Shaping a nanobody against a bacterial thioesterase superfamily protein

A tryptophan sits on a strand of our target, a thioesterase superfamily protein from Flavobacteriia, offering a binder both a surface to rest against and a backbone to hydrogen bond with. Beside it runs a helix lined with polar and acidic side chains. The starting nanobody reaches the tryptophan with its CDR3 loop and meets the helix with both CDR2 and CDR3.

Target sequence: MIDTKLPVFEKKRTVTASEIDDLNHVNNVVYVQWAADVASEHWQTVGTPEMLENYGWIMLKHCIEYKKAAVLGDEILLRTQVGRATNVRYQRFIEIYNASSMDLLAKTTSDWCAIDKTGKPVKISQEIRDLFETL

Starting nanobody: QVQLVESGGGLVRPGGSLRLSCAASGSTISIYNMGWYRQAPGKQRELVARITTGGSTDYADSVKGRFTISRDNAKNAVYLQMNSLKPEDTAVYYCNAYPSPSILWDYWGQGTQVTVSS

In silico complex, binder last:
Amino acid sequence: MIDTKLPVFEKKRTVTASEIDDLNHVNNVVYVQWAADVASEHWQTVGTPEMLENYGWIMLKHCIEYKKAAVLGDEILLRTQVGRATNVRYQRFIEIYNASSMDLLAKTTSDWCAIDKTGKPVKISQEIRDLFETL
Amino acid sequence: QVQLVESGGGLVRPGGSLRLSCAASGSTISIYNMGWYRQAPGKQRELVARITTGGSTDYADSVKGRFTISRDNAKNAVYLQMNSLKPEDTAVYYCNAYPSPSILWDYWGQGTQVTVSS
């Protein structure tokens, strides 16, 4: 659950025609793509060049709850925040809103494992934790 | 591992157009989400445009309606058509590839300079 007393990364985007299914709504798989995209953008924004070169993340668990449909041309507000960390895992929360109405469209909780260049789990450094948890 | 090389940058007057190309090698781009980022001197790197494996696109507010991202999986290339260029579009433009949604590990090109000035 996102805690507004802690840093939140936000992104706006507009629904495009390629994202619409035969029922004229955003395809449910697209919400998953948006969640992954905003997670990527957050990491790319806060990570140092060394971190981006030497560390990656692999999704181990993704839970998504669909609340309301979106349609072509809707403006979407994505909000994301990291949650608890273990040695090698970080929890991430994402909330997806219609930016005009502020209706909640979907929310996710995911677990991500830190990996090295060979794809093996690595310990999450305090430096990485500080970047996500402070401004 | 995918390697990315940008081209098509240069000097252009305000209102002009440029088309950036990103050639990929070492792997097919069909399995990667692709994007363009830019960085001006002394500024934070920012997302310009992104296109997923499924063709879904996303644009920074500052470029919407002026820039178009496209991909050609058969040619292993990604393009950025930049129209109605403004001085504030001046930056180094970087091509980016990532295999989301399940992996956040990005690959980057070396960048190509775009300069918009009178």
């Amino acid at each position: 659950m996102i805690d507004t007393k802690l840093p939140v990364f936000e992104k706006k985007r507009t629904v495009t025609a390629s994202e619409i299914d035969d029922l004229n709504h955003v395809n449910n798989v697209v919400y998953v793509q948006w969640a992954a995209d905003v997670a990527s953008e957050h990491w790319q924004t806060v990570g140092t060049p060394e971190m981006l070169e030497n560390y990656g993340w692999i999704m181990l668990k993704h839970c998504i709850e669909y609340k309301k449909a979106a349609v072509l041309g809707d403006e979407i507000l994505l909000r994301t925040q990291v949650g608890r960390a273990t040695n090698v895992r970080y929890q991430r929360f994402i909330e997806i809103y219609n930016a005009s109405s502020m209706d909640l469209l979907a929310k996710t909780t995911s677990d991500w494992c830190a990996i090295d260049k060979t794809g093996k789990p690595v310990k999450i450094s305090q430096e990485i934790r500080d970047l996500f948890e402070t401004l | 591992q995918v390697q990315l090389v940008e081209s098509g940058g240069g000097l252009v007057r305000p209102g002009g157009s440029l088309r950036l190309s990103c050639a990929a090698s070492g792997s097919t781009i069909s399995i990667y989400n692709m994007g363009w980022y830019r960085q001006a001197p002394g500024k934070q790197r920012e997302l310009v445009a992104r296109i997923t494996t499924g063709g879904s696109t996303d644009y920074a507010d500052s470029v919407k309606g002026r820039f178009t991202i496209s991909r050609d999986n058969a040619k292993n290339a990604v393009y950025l058509q930049m129209n109605s260029l403004k001085p504030e579009d001046t930056a180094v433009y970087y091509c980016n590839a990532y295999p989301s949604p399940s992996i956040l590990w990005d690959y980057w090109g070396q960048g190509t300079q775009v300069t918009v000035s009178s």

Every structure and binding outcome here is computed, not measured. Residues are numbered sequentially along each chain, without an antibody numbering scheme. Each candidate is compared with the template, the best design up to that point.

Would W105Y outcompete the starting template for the target? Prediction: no, plausibly it would lose. The binder's W105, in CDR3, lies against target N54, Y55 and G56 as well as I115, D116 and K117. With tyrosine there, the complex cannot be modelled with confidence. The smaller ring may be unable to span both stretches of the target.

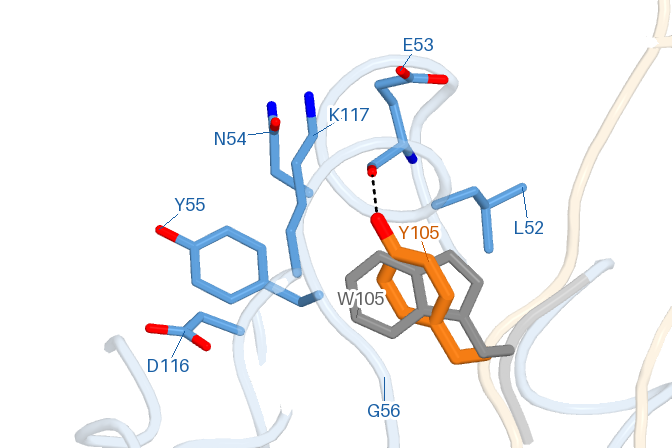
W105Y near target N54, Y55, G56, D116 and K117, with the old side chain gray, the new one orange and target residues blue. Here and below, any dashes link polar atoms that lie close in one sampled model; the text counts only contacts that most of the models share.

Does S100T strengthen, weaken or preserve binding? Prediction: it weakens it. The CDR3 serine hydrogen bonds to target Q33. Threonine keeps the hydroxyl but adds a methyl close to the backbone, which might crowd the loop, although there is no reliable structure to check this against.

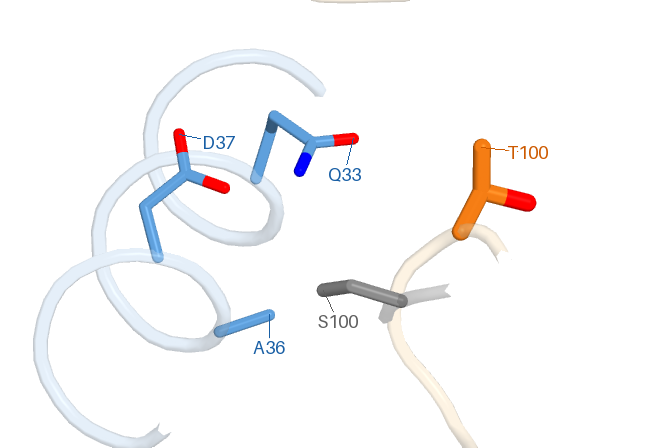
S100T beside target Q33, A36 and D37.

Could N33D boost binding? Prediction: no, it likely reduces it. The binder's N33, in CDR1, only grazes the target's Q33, and the aspartate version finds no convincing placement. A new negative charge may be unwelcome near a target helix that already carries D37 and E41.

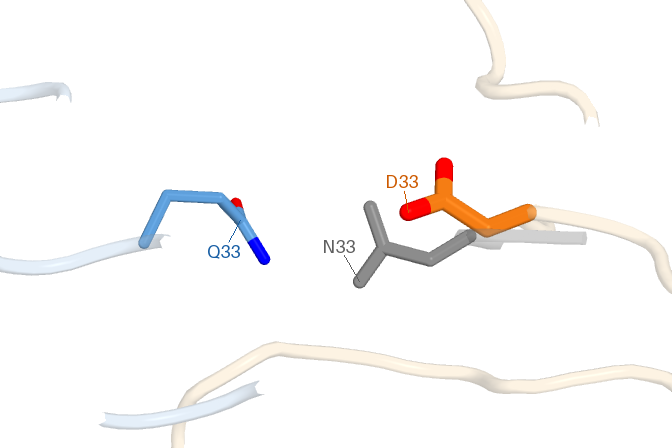
N33D with the target's Q33.

Does N33A cost us anything? Prediction: yes, some binding is lost. Alanine removes the amide without adding a charge, and again the docking is uncertain. Charge alone therefore cannot explain this position. Since the asparagine hardly reaches the target, its polar group may matter within the nanobody itself.

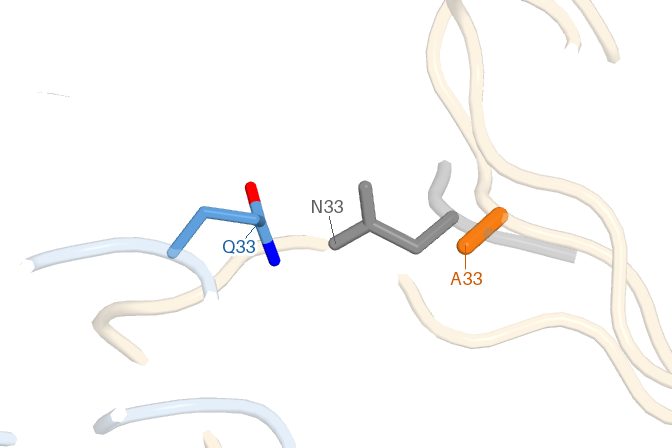
N33A with the target's Q33.

Would T52H outcompete the template? Prediction: yes, plausibly it would. Threonine at this CDR2 position rests on target Q33. Histidine keeps that contact and extends to target D37, packing against it and forming a hydrogen bond. A longer side chain that can donate to a carboxylate seems to suit this spot, even though the binder's S56 loses its hydrogen bond to target E19. T52H joins the template.

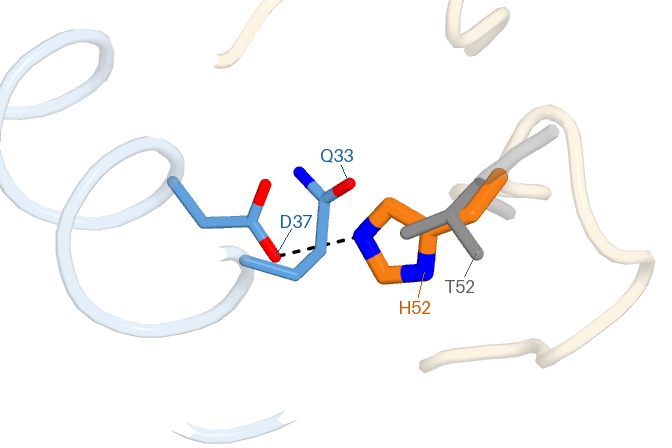
T52H beside target Q33 and D37.

What is the best estimate for L104M: stronger, weaker or unchanged binding? Prediction: about unchanged. The CDR3 leucine nestles among target A39, S40, W57 and W112, and its backbone hydrogen bonds to that of W57, the strand tryptophan we began with. Methionine retains all this and also reaches target W43. The added contact brings no clear advantage here, so leucine stays.

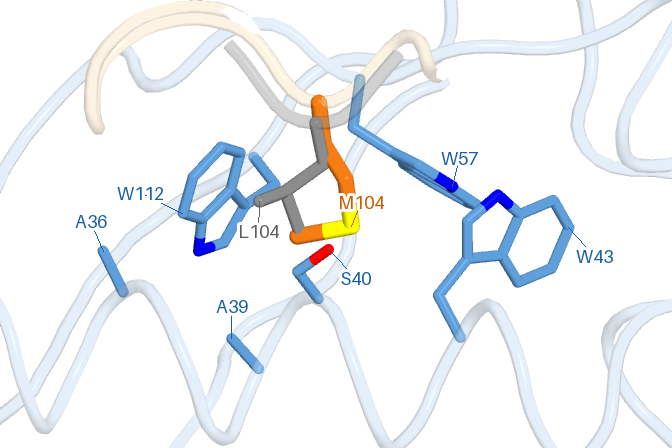
L104M among target A39, S40, W43, W57 and W112.

Could L104I raise affinity? Prediction: no, binding likely stays level. Isoleucine also adds target W43 while preserving leucine's packing and backbone bond. This aromatic pocket appears to accept hydrophobic side chains of several shapes. The template is unchanged.

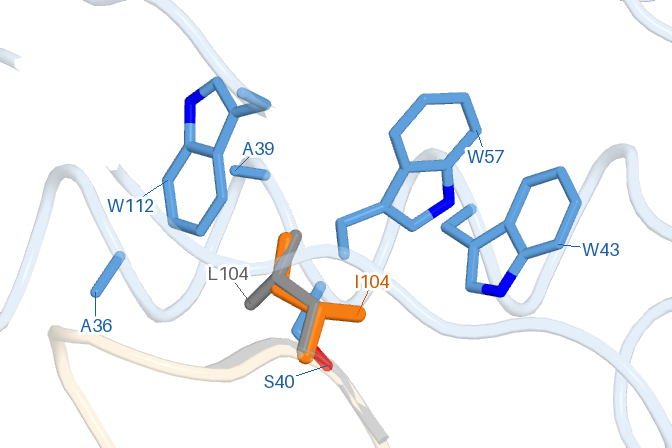
L104I among target A39, S40, W43, W57 and W112.

Is there a binding cost to N33G? Prediction: yes, binding drops. The faint touch on target Q33 gives way to no lasting contact, and the effects spread: the binder's R50 and H52 both stop packing against target D37, and H52 loses its hydrogen bond to it. This suggests that the CDR1 side chain helps position its CDR2 neighbours.

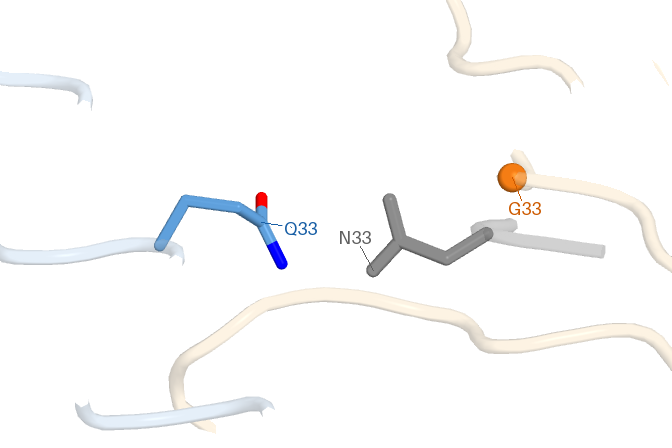
N33G with the target's Q33.

Would H52Y beat the template to the target? Prediction: no, it would probably fall behind. Histidine lies against target Q33 and D37 and bonds to the latter, whereas the tyrosine candidate yields no trustworthy arrangement. Tyrosine can donate a hydrogen bond too, but its hydroxyl sits farther out and may overshoot the aspartate.

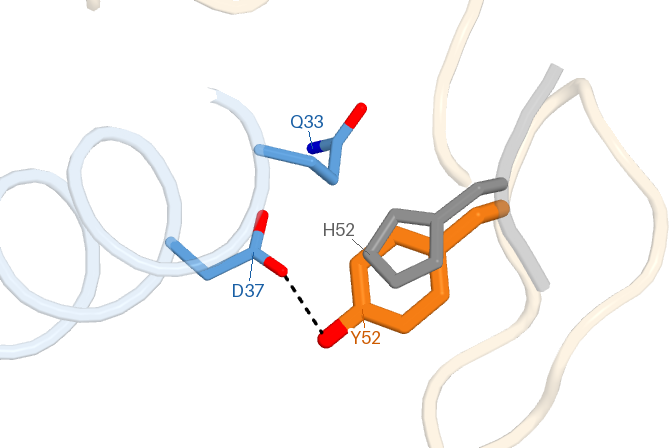
H52Y beside target Q33 and D37.

Should we expect S100P to strengthen, weaken or preserve binding? Prediction: weaken it. In the current template S100 has no persistent target contact, and neither does proline. The binder's H52 and S56 actually gain hydrogen bonds to target Q33, so the contacts do not explain the loss. Proline and threonine both restrict the backbone more than serine, which may not suit CDR3.

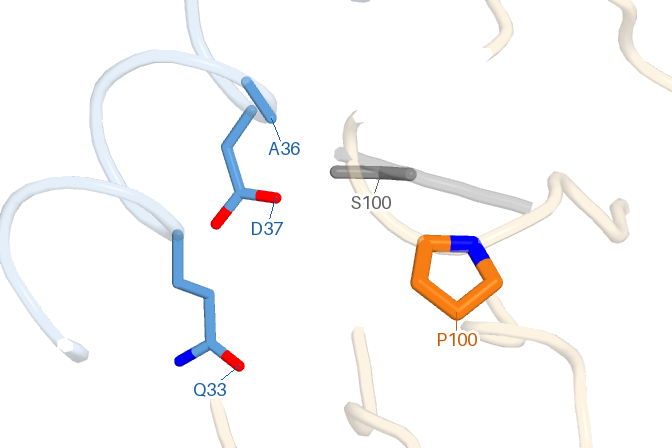
S100P beside target Q33, A36 and D37.

Could D58N tighten binding? Prediction: no, it likely stays about the same. The CDR2 aspartate forms a salt bridge with target R13, while the neutral asparagine simply leans against that arginine. The charge pair may be worth little, as is common where water competes for both partners. The template keeps D58.

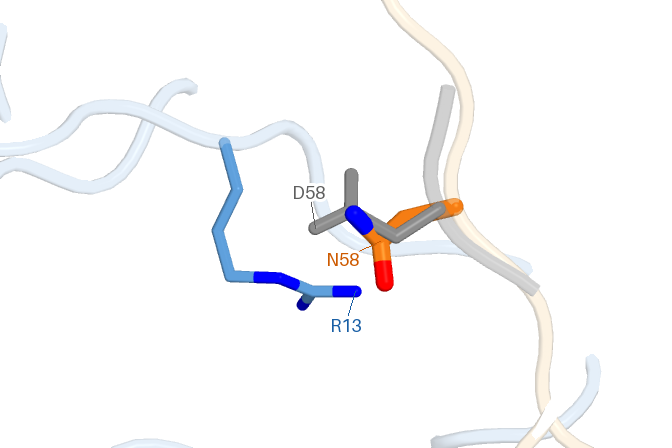
D58N with target R13.

Do we give up any binding with D106Q? Prediction: no cost; binding holds. This CDR3 aspartate hydrogen bonds to target S40 and Q44. Glutamine keeps the bond to S40 and the packing against Q44, so the missing bond to Q44 looks dispensable. With no gain, the mutation is left behind.

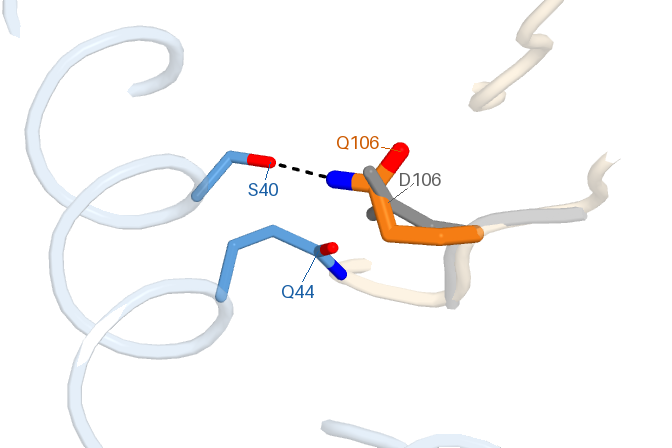
D106Q beside target S40 and Q44.

Would N33S outcompete the template? Prediction: yes, plausibly so. Where asparagine brushed target Q33, serine makes no consistent contact, so any benefit is probably indirect. The binder's S56 regains its hydrogen bond to target E19, though its D58 also comes near the like-charged target E41. Given the results for aspartate, alanine and glycine, a small, neutral, polar side chain may best support the surrounding loops. The template becomes N33S+T52H.

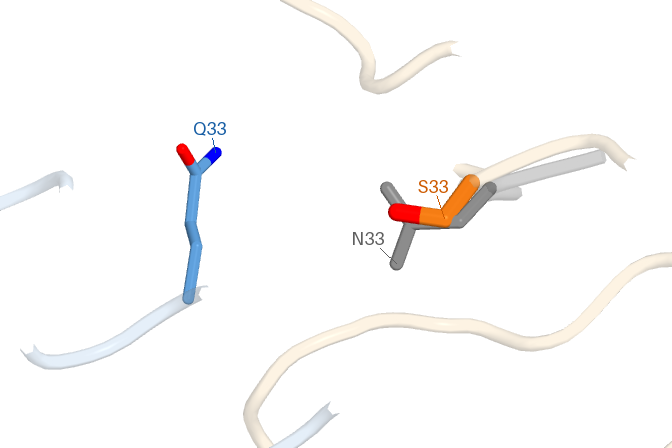
N33S with the target's Q33.

Does G55I leave binding stronger, weaker or the same? Prediction: weaker, by this estimate. The CDR2 glycine just skims target S18, while isoleucine packs against it and gains a hydrogen bond involving the backbone. Elsewhere, the binder's D61 ends up near target E75, another negative charge. That repulsion may contribute, or the loop may need a backbone shape that glycine adopts easily.

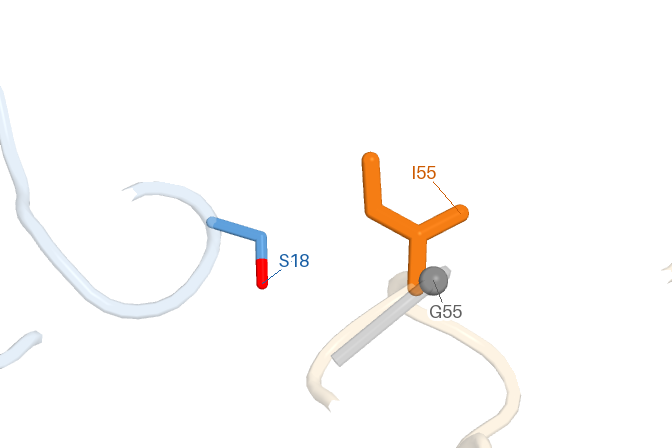
G55I with target S18.

Could P101V improve binding? Prediction: no, it likely reduces it. Proline in this CDR3 position touches target V32. Valine covers target V32, Q33 and A36, but the binder's Y98 loses its packing against target S40. The proline ring may hold the loop in a shape that is worth more than the extra local contact.

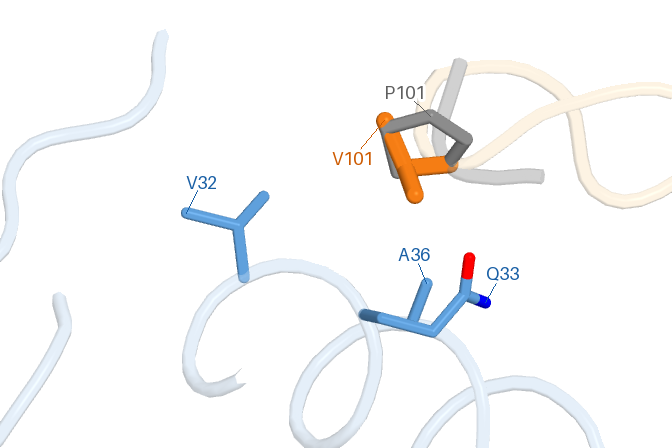
P101V beside target V32, Q33 and A36.

Does L104I cost anything now that the template carries N33S? Prediction: no, binding holds. As before, isoleucine reproduces leucine's contacts in the pocket and adds target W43 without a clear benefit. Leucine remains in the template.

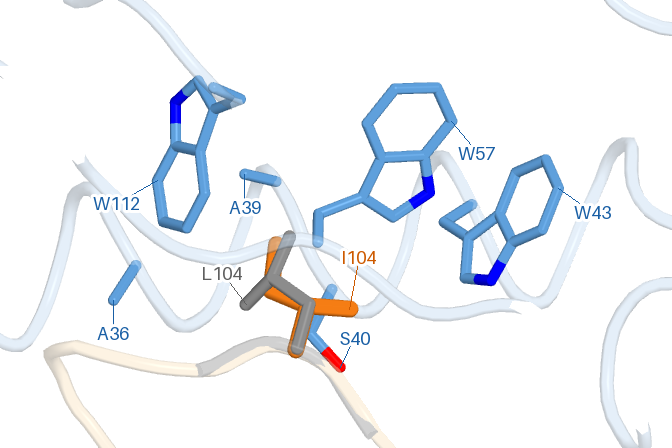
L104I surrounded by target A39, S40, W43, W57 and W112.

Would G55V win out over the template? Prediction: no, plausibly it would lose. Valine turns glycine's glancing contact with target S18 into a backbone hydrogen bond, but the binder's R50 loses both its salt bridge and its packing with target D37. Valine and isoleucine each branch next to the backbone, so both may distort a CDR2 turn that suits glycine.

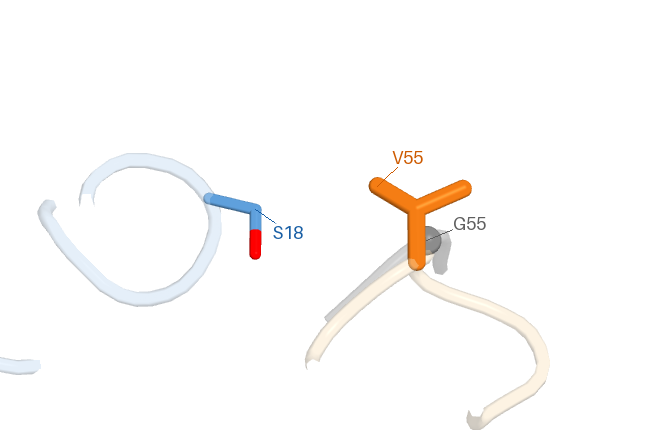
G55V with target S18.

On the N33S+T52H template, does L104M strengthen, weaken or preserve binding? Prediction: it strengthens it. Methionine again keeps leucine's contacts and adds target W43, but this time the wider interface shifts. The binder's framework residues Y37 and L47 settle against target Q44 and E41 respectively, and its Y98 packs against target D37. The binder's R50 leaves the like-charged target K11 while giving up its salt bridge to target E41, and S56 of the binder loses its bond to target E19. Isoleucine also reaches W43, and methionine was neutral earlier, so the gain may come from a flexible side chain allowing this shift when S33 is present. L104M is kept.

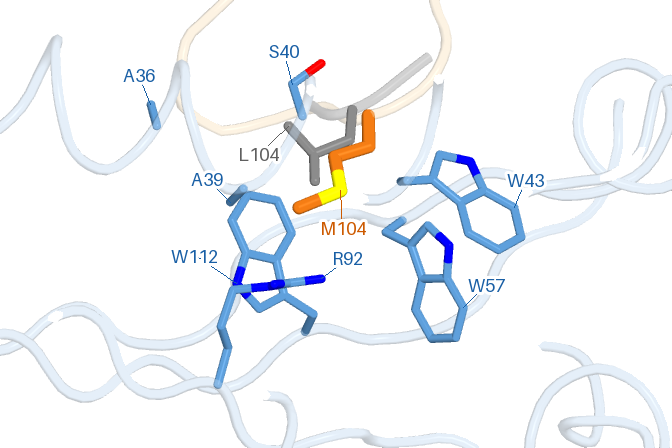
L104M among target A39, S40, W43, W57, R92 and W112.

The best design overall is N33S+T52H+L104M. It is predicted to be a far better binder than the starting nanobody, with moderate confidence in the modelled interface.

Final nanobody: QVQLVESGGGLVRPGGSLRLSCAASGSTISIYSMGWYRQAPGKQRELVARIHTGGSTDYADSVKGRFTISRDNAKNAVYLQMNSLKPEDTAVYYCNAYPSPSIMWDYWGQGTQVTVSS

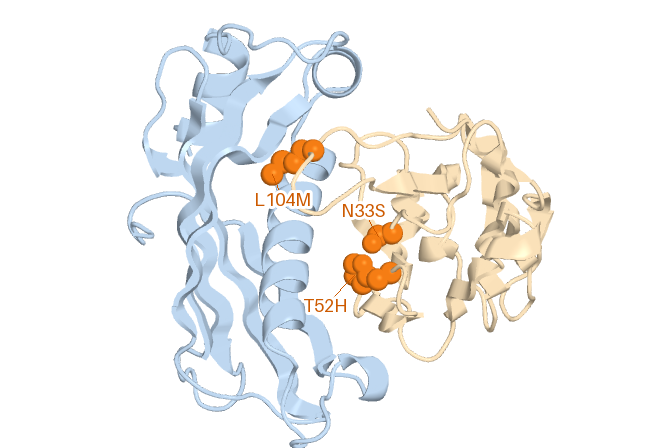
The whole final complex, with the target pale blue, the binder pale orange and the side chains of N33S+T52H+L104M as orange spheres.

So what does this target want from a binder? The predictions favor a CDR3 that pairs with the target's strand, backbone to backbone, through binder S102 with target M59 and binder M104 with target W57. Position 104 suits a hydrophobic side chain in the pocket of target W43, W57 and W112, with methionine ahead only once S33 is in place. Next door, binder position 105 favors tryptophan's broad ring over tyrosine.

Along the target's helix, the predictions favor hydrogen bond donors of the right reach: binder H52 and Y98 for target D37, and the framework's W108 for target Q44. The binder's T57 and D58 engage target R13, although a neutral amide does about as well as aspartate at binder positions 58 and 106.

The models also favor keeping the binder residues that seem to shape the loops: serine at 33 and 100, glycine at 55 and proline at 101. They argue against a negative charge or a missing polar group at 33, tyrosine at 52, threonine or proline at 100, and branched hydrophobic side chains at 55 or 101, even when these touch more of the target.